Reading a minibinder interface one substitution at a time

The surface this binder covers is mostly beta strand, with exposed tyrosines set among serines and aspartates and a few loop residues alongside. It belongs to the target, a DUF3060 domain-containing protein from Streptomyces, and the sequence here may be just one domain of it.

Target sequence: MIRHAVRALCAASLIVTPLALSTPAHAVTCTVNGIPRTATNLTGTAGSDYIRCTSIPSAHSVDGLGGSDYIVVTGTVAQGAAVRGGAGSDYLQVNVNNGTVSGGEGIDYCRVSSGNPPQSDCESR

The starting minibinder, 86 residues long: SDDDDVSDEELIEYLKEALKDPENYEVPAVGGKAAIIQVIINPGVPPEFKKDVFQKLSTETLKKILELVKDKEEVKKVIEEVLKER

Predicted starting complex, target first:
Amino acid sequence: MIRHAVRALCAASLIVTPLALSTPAHAVTCTVNGIPRTATNLTGTAGSDYIRCTSIPSAHSVDGLGGSDYIVVTGTVAQGAAVRGGAGSDYLQVNVNNGTVSGGEGIDYCRVSSGNPPQSDCESR
Amino acid sequence: SDDDDVSDEELIEYLKEALKDPENYEVPAVGGKAAIIQVIINPGVPPEFKKDVFQKLSTETLKKILELVKDKEEVKKVIEEVLKER
Repeated sequence: MIRHAVRALCAASLIVTPLALSTPAHAVTCTVNGIPRTATNLTGTAGSDYIRCTSIPSAHSVDGLGGSDYIVVTGTVAQGAAVRGGAGSDYLQVNVNNGTVSGGEGIDYCRVSSGNPPQSDCESR
Repeated sequence: SDDDDVSDEELIEYLKEALKDPENYEVPAVGGKAAIIQVIINPGVPPEFKKDVFQKLSTETLKKILELVKDKEEVKKVIEEVLKER
């Protein structure tokens, strides 16, 4: 009875695999119109978008671009991070802002529950 | 993609589902019409922003939405304001 036949095994490899290209553990993770997106500088589309994020790490940003955008950050905008409505009329709802929240062009509505106030380009009321 | 935006008829059907349980509704991939659903079901959205979003919808679509939101008085008032200005 018999046997396993292995015709050739060449396991020698001198090529070290490249370093793992890690995504930062704190990369911004949002949904854009219901679709999960991860980016360092996340953008919406030129049309109206619904963007929902948890937290935005330092040196990261979210920008709605054009259209009427509804942007929600349920966690924290870190120091050195930014949220921008962009062009058009935008609604920005941010739980904690330790960075920058700006409305951009047009008439924008910005609500920040705690931390730094939104920039003066938001319609303050 | 090109077809991320749903038609107004599809929007109305998604809105009917959202209104059954607005607090637990997870907005599907409906393109820019996701914002329309959110301004209707989220009570924290300012009426002024609701108005800006509704002004981009057709009169026909607004009238259909008005029929669906019979128990959301603020939403009804904003839609009625938009329609009156047309």

Every structure and binding outcome here comes from prediction, and none has been measured.

In the starting model, the binder's second helix lays Gln38 against the target's Tyr50 and Tyr70. The following loop meets target Tyr70, Tyr91 and Arg111, and the third helix brings Glu48, Phe49, Asp52 and Lys56 to the strands. Each variant makes one substitution in the parent, meaning the best design so far, and is compared with it.

The first variant has alanine in place of Asp52, a third-helix residue that rests on the target's Ser89. Does it improve recognition of the target?

Prediction: Yes, modelled recognition improves greatly, and this variant becomes the parent. Ala52 only grazes target Ser68 and Ser89. Elsewhere, binder Ala34 gains contact with target Asn33, while binder Phe49 loses target Tyr109. The target's Asp69 and Asp90 adjoin those serines, so removing a negative charge may relieve repulsion.

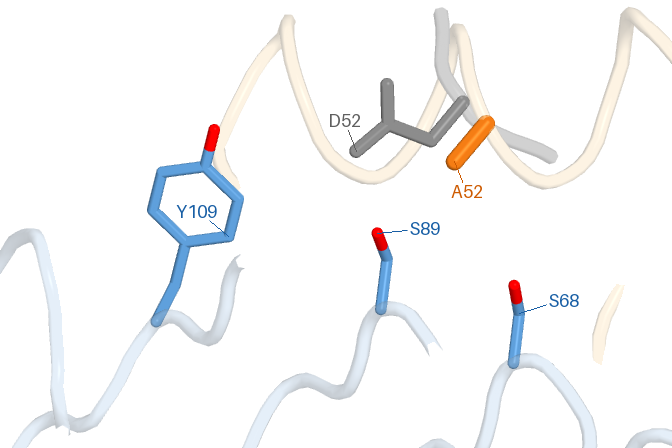
Alanine in place of Asp52, with the old side chain gray, the new one orange, and target Ser68, Ser89 and Tyr109 blue. These views use one predicted model apiece and draw its polar contacts as dashes; some don't hold up in repeat predictions, and the text doesn't count them.

Binder Gly31 lies in a loop and brushes the target's Asn33. Does binding get worse or better with isoleucine in its place?

Prediction: Much worse, most likely. The model finds no reliable placement for the binder, so there are no new contacts to read. Glycine allows backbone angles that isoleucine resists, and the loop may depend on that freedom.

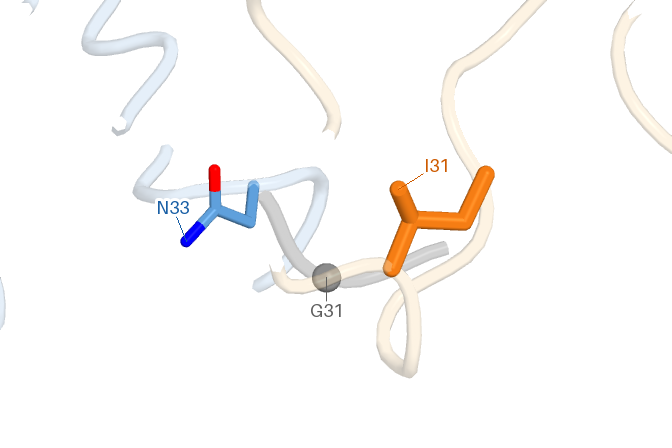
Isoleucine in place of Gly31, with target Asn33.

Near the binder's N-terminus, Asp3 makes glancing contact with the target's Ser48. What does phenylalanine in place of Asp3 do to complex formation?

Prediction: Complex formation is expected to be strongly disfavoured, and no trustworthy bound arrangement emerges. So light an original contact does not explain the drop. Perhaps a large hydrophobic ring on this acidic tail encourages competing arrangements.

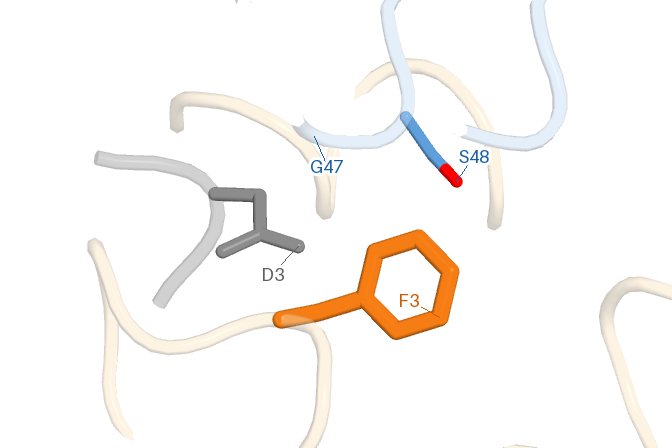
Phenylalanine in place of Asp3, overlaid on the parent's pose, with target Gly47 and Ser48.

In the binder's second helix, Gln38 lies against the target's Tyr50 and Tyr70. Would isoleucine in its place improve affinity?

Prediction: No, predicted affinity drops. Ile38 still meets both tyrosines, but binder Val39 loses target Tyr70, and the backbone of binder Gly44 loses its hydrogen bond to target Arg111. A side chain that branches close to the backbone may change how the helix sits, disturbing contacts farther along.

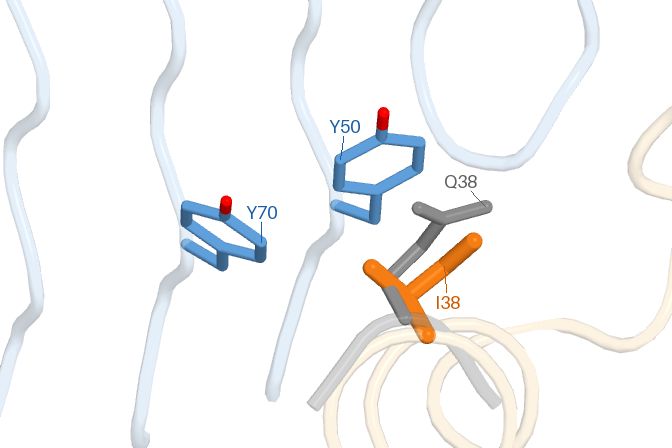
Isoleucine in place of Gln38, with target Tyr50 and Tyr70.

Suppose you are deciding whether to order leucine in place of Pro28, a binder loop residue that skims the target's Asn33 and Gly34. Does this variant bind better or worse than the parent?

Prediction: Worse; computed binding drops sharply, and the binder's position becomes uncertain. Proline restricts the backbone, so its value here may lie in shaping the loop more than in touching the target.

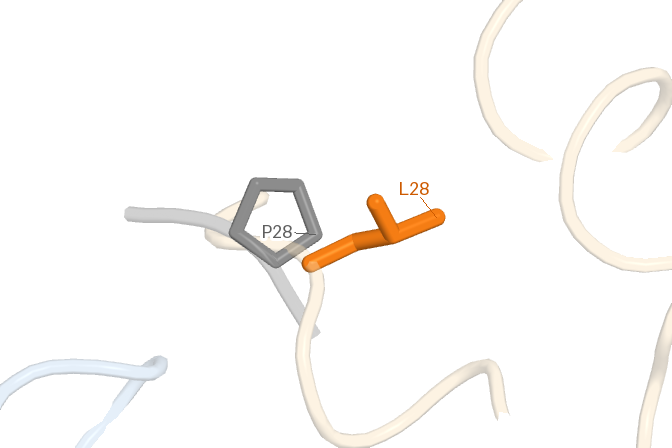
Leucine in place of Pro28, with no target residue near enough to draw.

Phe49, in the binder's third helix, nestles against the target's Ser68, Asp69, Tyr70, Ser89, Asp90 and Tyr91. Is binding diminished with valine in its place?

Prediction: Yes, predicted binding is greatly diminished, and the model cannot settle on a complex. Valine is also hydrophobic, but it probably lacks the reach and flat face that let phenylalanine span neighbouring strands.

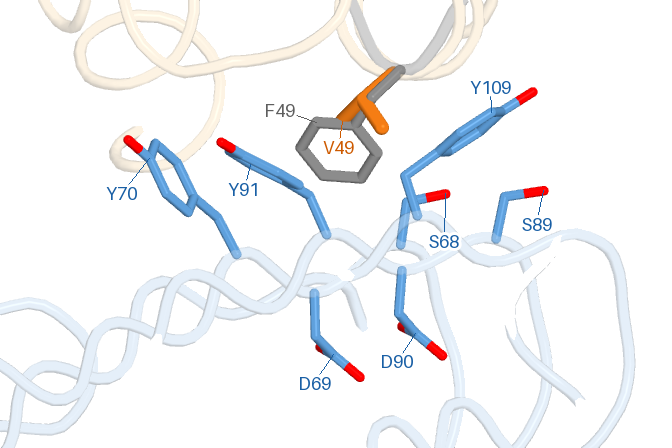
Valine in place of Phe49, overlaid on the parent's pose, with target residues including Ser68, Tyr70, Tyr91 and Tyr109.

Next door in the binder, Glu48 leans on the target's Tyr109. Does arginine in place of Glu48 improve recognition?

Prediction: No; modelled recognition is essentially unaffected, and the parent stays. Arg48 keeps the contact with target Tyr109, and binder Phe49 regains its own. Tolerance of a charge reversal suggests that a long, flexible side chain lying against the ring matters more than the charge at its tip.

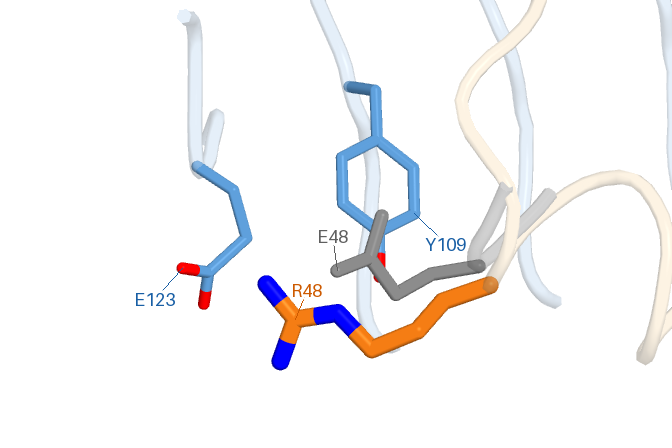
Arginine in place of Glu48, with target Tyr109 and Glu123.

Another variant puts isoleucine in place of Glu48, at that same contact with target Tyr109. Is binding better or worse?

Prediction: Worse, most likely. Ile48 leaves target Tyr109 and only brushes target Ile107. Binder Val39 also loses target Tyr70, and binder Gly44 its backbone hydrogen bond to target Arg111. The shorter, branched isoleucine seems unable to reach the ring as glutamate and arginine do.

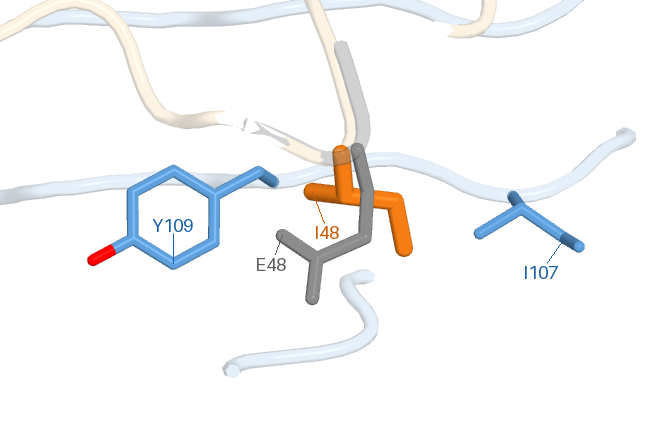
Isoleucine in place of Glu48, with target Ile107 and Tyr109.

Back on the binder's tail, Asp3 lightly touches the target's Ser48. How does glycine in place of Asp3 affect complex formation?

Prediction: It is expected to leave complex formation about the same, and it is not kept. Gly3 has no lasting contact with the target. The aspartate therefore looks dispensable, which suggests that the trouble with phenylalanine comes from what it adds.

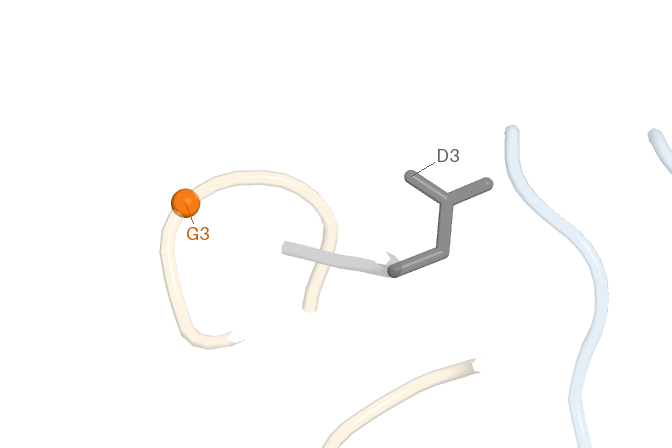
Glycine in place of Asp3, with the parent overlaid on the new pose and no target residue near enough to draw.

Val27, in the loop before the binder's second helix, sits against the target's Tyr50. Does glutamine in place of Val27 improve affinity?

Prediction: Yes, predicted affinity improves greatly, and Gln27 joins Ala52 in the parent. The glutamine itself only grazes target Gly34 and Tyr50, but binder Gln38 gains a hydrogen bond to that tyrosine. The benefit may be indirect: replacing the valine could let the tyrosine and Gln38 line up.

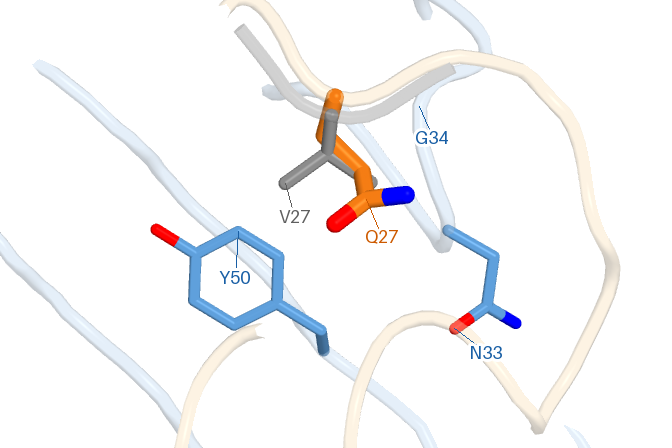
Glutamine in place of Val27, with target Asn33, Gly34 and Tyr50.

Leu11, in the binder's first helix, has no persistent contact with the target. If you order phenylalanine in its place, should you expect better or worse binding?

Prediction: Neither; computed binding is about the same, and the parent stands. Phe11 also stays off the target, probably too far from the interface to matter.

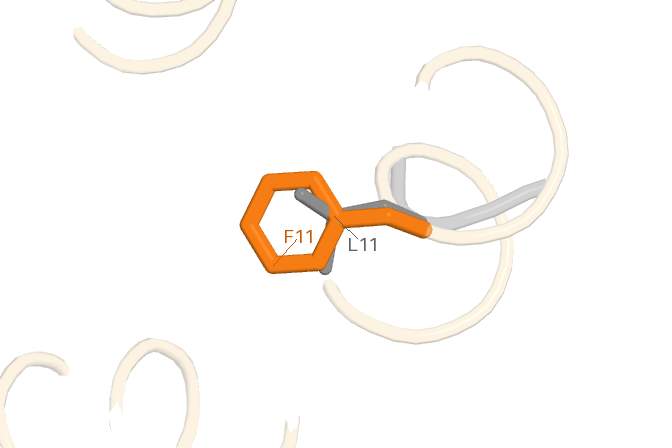
Phenylalanine in place of Leu11, with no target residue near enough to draw.

Asp2, on the binder's tail, likewise holds no regular contact with the target. Is binding diminished with glutamate in its place?

Prediction: No, modelled binding is about level, and the parent is unchanged. Glu2 keeps the charge and adds a little length, but finds no steady partner.

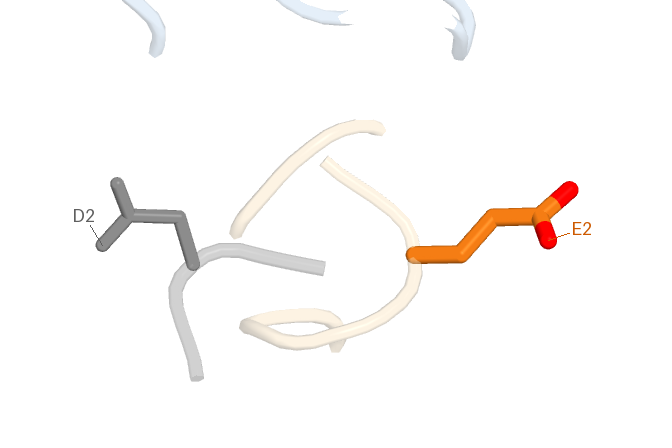
Glutamate in place of Asp2, with the parent overlaid on the new pose and no target residue near enough to draw.

In the binder's third helix, Val53 just reaches the target's Ser68. Does leucine in place of Val53 improve recognition?

Prediction: Yes, modelled recognition improves, and Leu53 is carried forward with Gln27 and Ala52. The leucine now packs against target Ser68. Its extra carbon plausibly closes a small gap, and leucine also tends to suit a helix better than valine does.

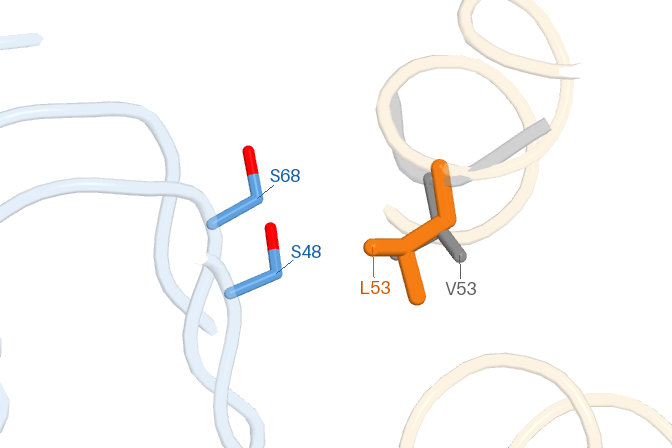
Leucine in place of Val53, with target Ser48 and Ser68.

Binder Gln38 now hydrogen-bonds to the target's Tyr50 while lying against both it and Tyr70. Does binding get worse or better with valine in place of Gln38?

Prediction: Much worse, most likely. Val38 touches both tyrosines, but its side chain cannot make the hydrogen bond. Like isoleucine, it is branched near the backbone and lacks glutamine's reach. The steeper fall may reflect the lost bond, though the two variants have different parents.

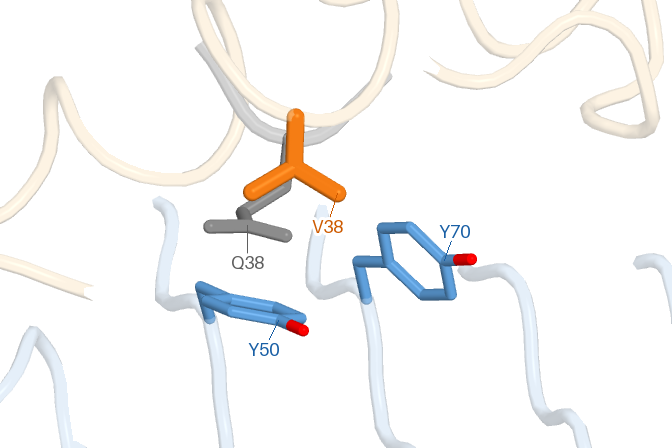
Valine in place of Gln38, with target Tyr50 and Tyr70.

In the current parent, Phe49 still covers the target from Ser68 to Tyr70 and from Ser89 to Tyr91. What does valine in place of Phe49 do to complex formation in this background?

Prediction: Complex formation is expected to be strongly disfavoured. This time there is a pose to inspect, and Val49 meets only target Tyr91 and Tyr109. Binder Asn42 trades its hydrogen bond to target Tyr70 for simple packing, while binder Glu48 gains a hydrogen bond to target Tyr109. That gain apparently cannot replace the ring's broad coverage.

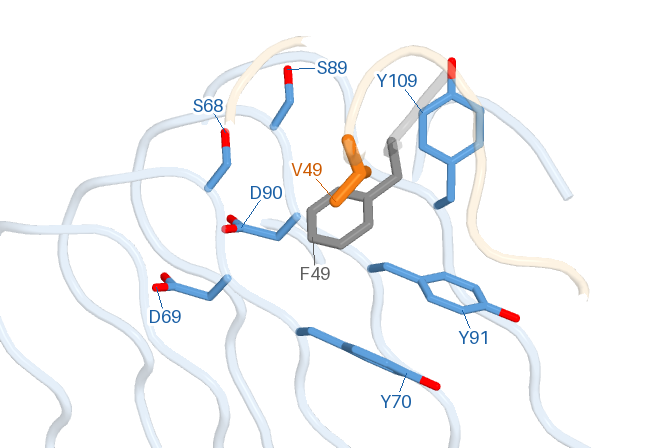
Valine in place of Phe49, with target Ser68, Asp69, Tyr70, Ser89, Asp90, Tyr91 and Tyr109.

Binder Asp2 remains without a stable partner on the target. Would threonine in its place improve affinity?

Prediction: No, predicted affinity is steady, and the parent is retained. Thr2 forms no lasting contact either, so the negative charge here seems to contribute little.

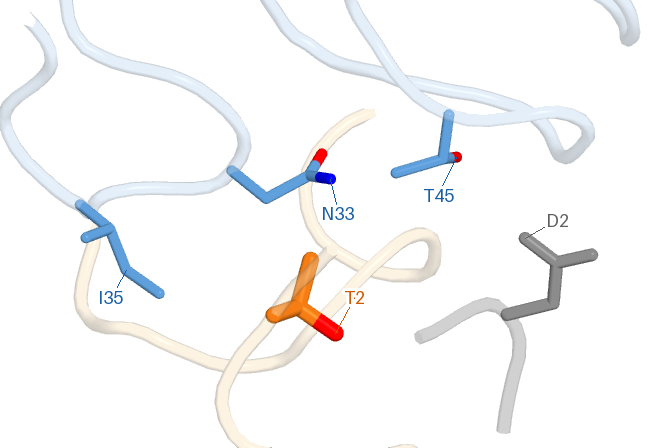
Threonine in place of Asp2, with the parent overlaid on the new pose and target Asn33, Ile35 and Thr45 shown.

Asn42, in the loop after the binder's second helix, hydrogen-bonds to the target's Tyr70. Would ordering lysine in place of Asn42 get you a better or worse binder?

Prediction: Neither; expected binding is about the same, so asparagine stays. Lys42 gives up the bond and only skims target Tyr50 and Tyr70. A hydrogen bond can be worth little when water offers an equally good one, which may be the case here.

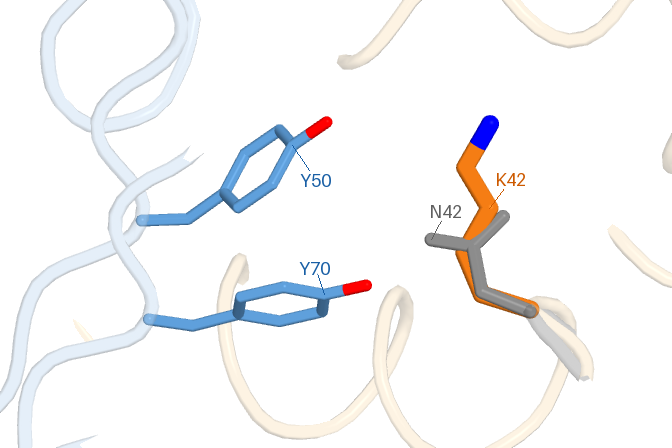
Lysine in place of Asn42, with target Tyr50 and Tyr70.

Ala35, in the binder's second helix, makes faint contact with the target's Asp49, Tyr50 and Tyr70. Is binding diminished with methionine in its place?

Prediction: Yes, computed binding is greatly diminished. Met35 presses on target Ser48, Asp49, Ser68, Asp69 and Tyr70, while binder Glu48 loses target Tyr109. Despite touching more, the larger side chain may prop the helix away from the surface, or shield polar groups from water without offering them good partners.

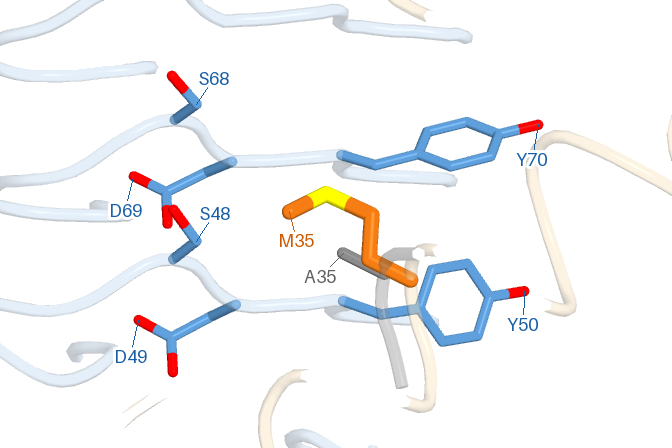
Methionine in place of Ala35, with target Ser48, Asp49, Tyr50, Ser68, Asp69 and Tyr70.

Consider serine in place of Asp2, the tail residue with no consistent target contact. Does it improve recognition?

Prediction: No; modelled recognition is essentially unaffected, and the parent holds. Ser2 gains no steady contact. As with glutamate and threonine, the position appears to have little part in the interface.

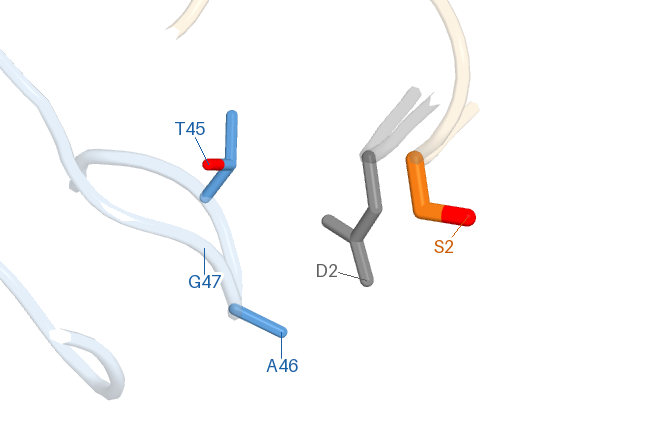
Serine in place of Asp2, with target Thr45, Ala46 and Gly47.

The best design overall carries glutamine in place of Val27, alanine in place of Asp52 and leucine in place of Val53. It is predicted to bind far better than the starting design, and its interface is modelled with confidence.

Final sequence: SDDDDVSDEELIEYLKEALKDPENYEQPAVGGKAAIIQVIINPGVPPEFKKALFQKLSTETLKKILELVKDKEEVKKVIEEVLKER

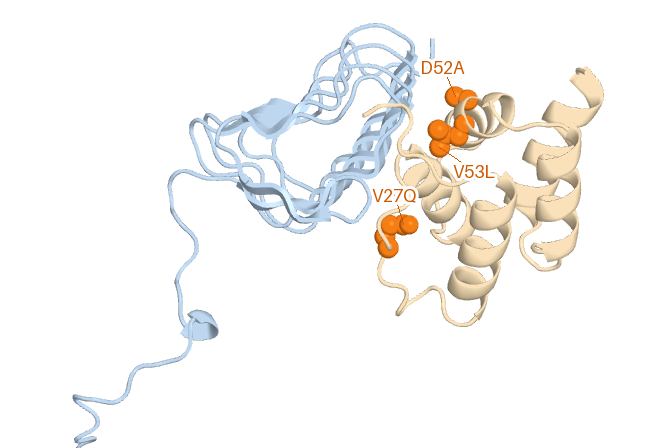
The final complex, with the target pale blue, the binder pale orange, and the side chains that differ from the start as orange spheres.

What does this target want from a binder? The predictions favour an interface built around binder positions 49 and 38. The first calls for a broad ring like phenylalanine, spanning the strands that carry target Tyr70 and Tyr91. The second calls for a long polar side chain like glutamine, able to lie on target Tyr50 and Tyr70 and hydrogen-bond to the former.

Around these, the models prefer a long side chain of either charge at binder position 48 to meet target Tyr109, a small neutral one at 52, leucine at 53 to reach target Ser68, and glutamine over valine at 27. Binder positions 2, 11 and 42 tolerate the substitutions tried.

The predictions argue against short, branched side chains at binder positions 38, 48 and 49, aspartate at 52, and hydrophobic bulk at 35 or 3. They also favour leaving the binder's Pro28 and Gly31 alone, since both seem to matter far more than their light contacts suggest.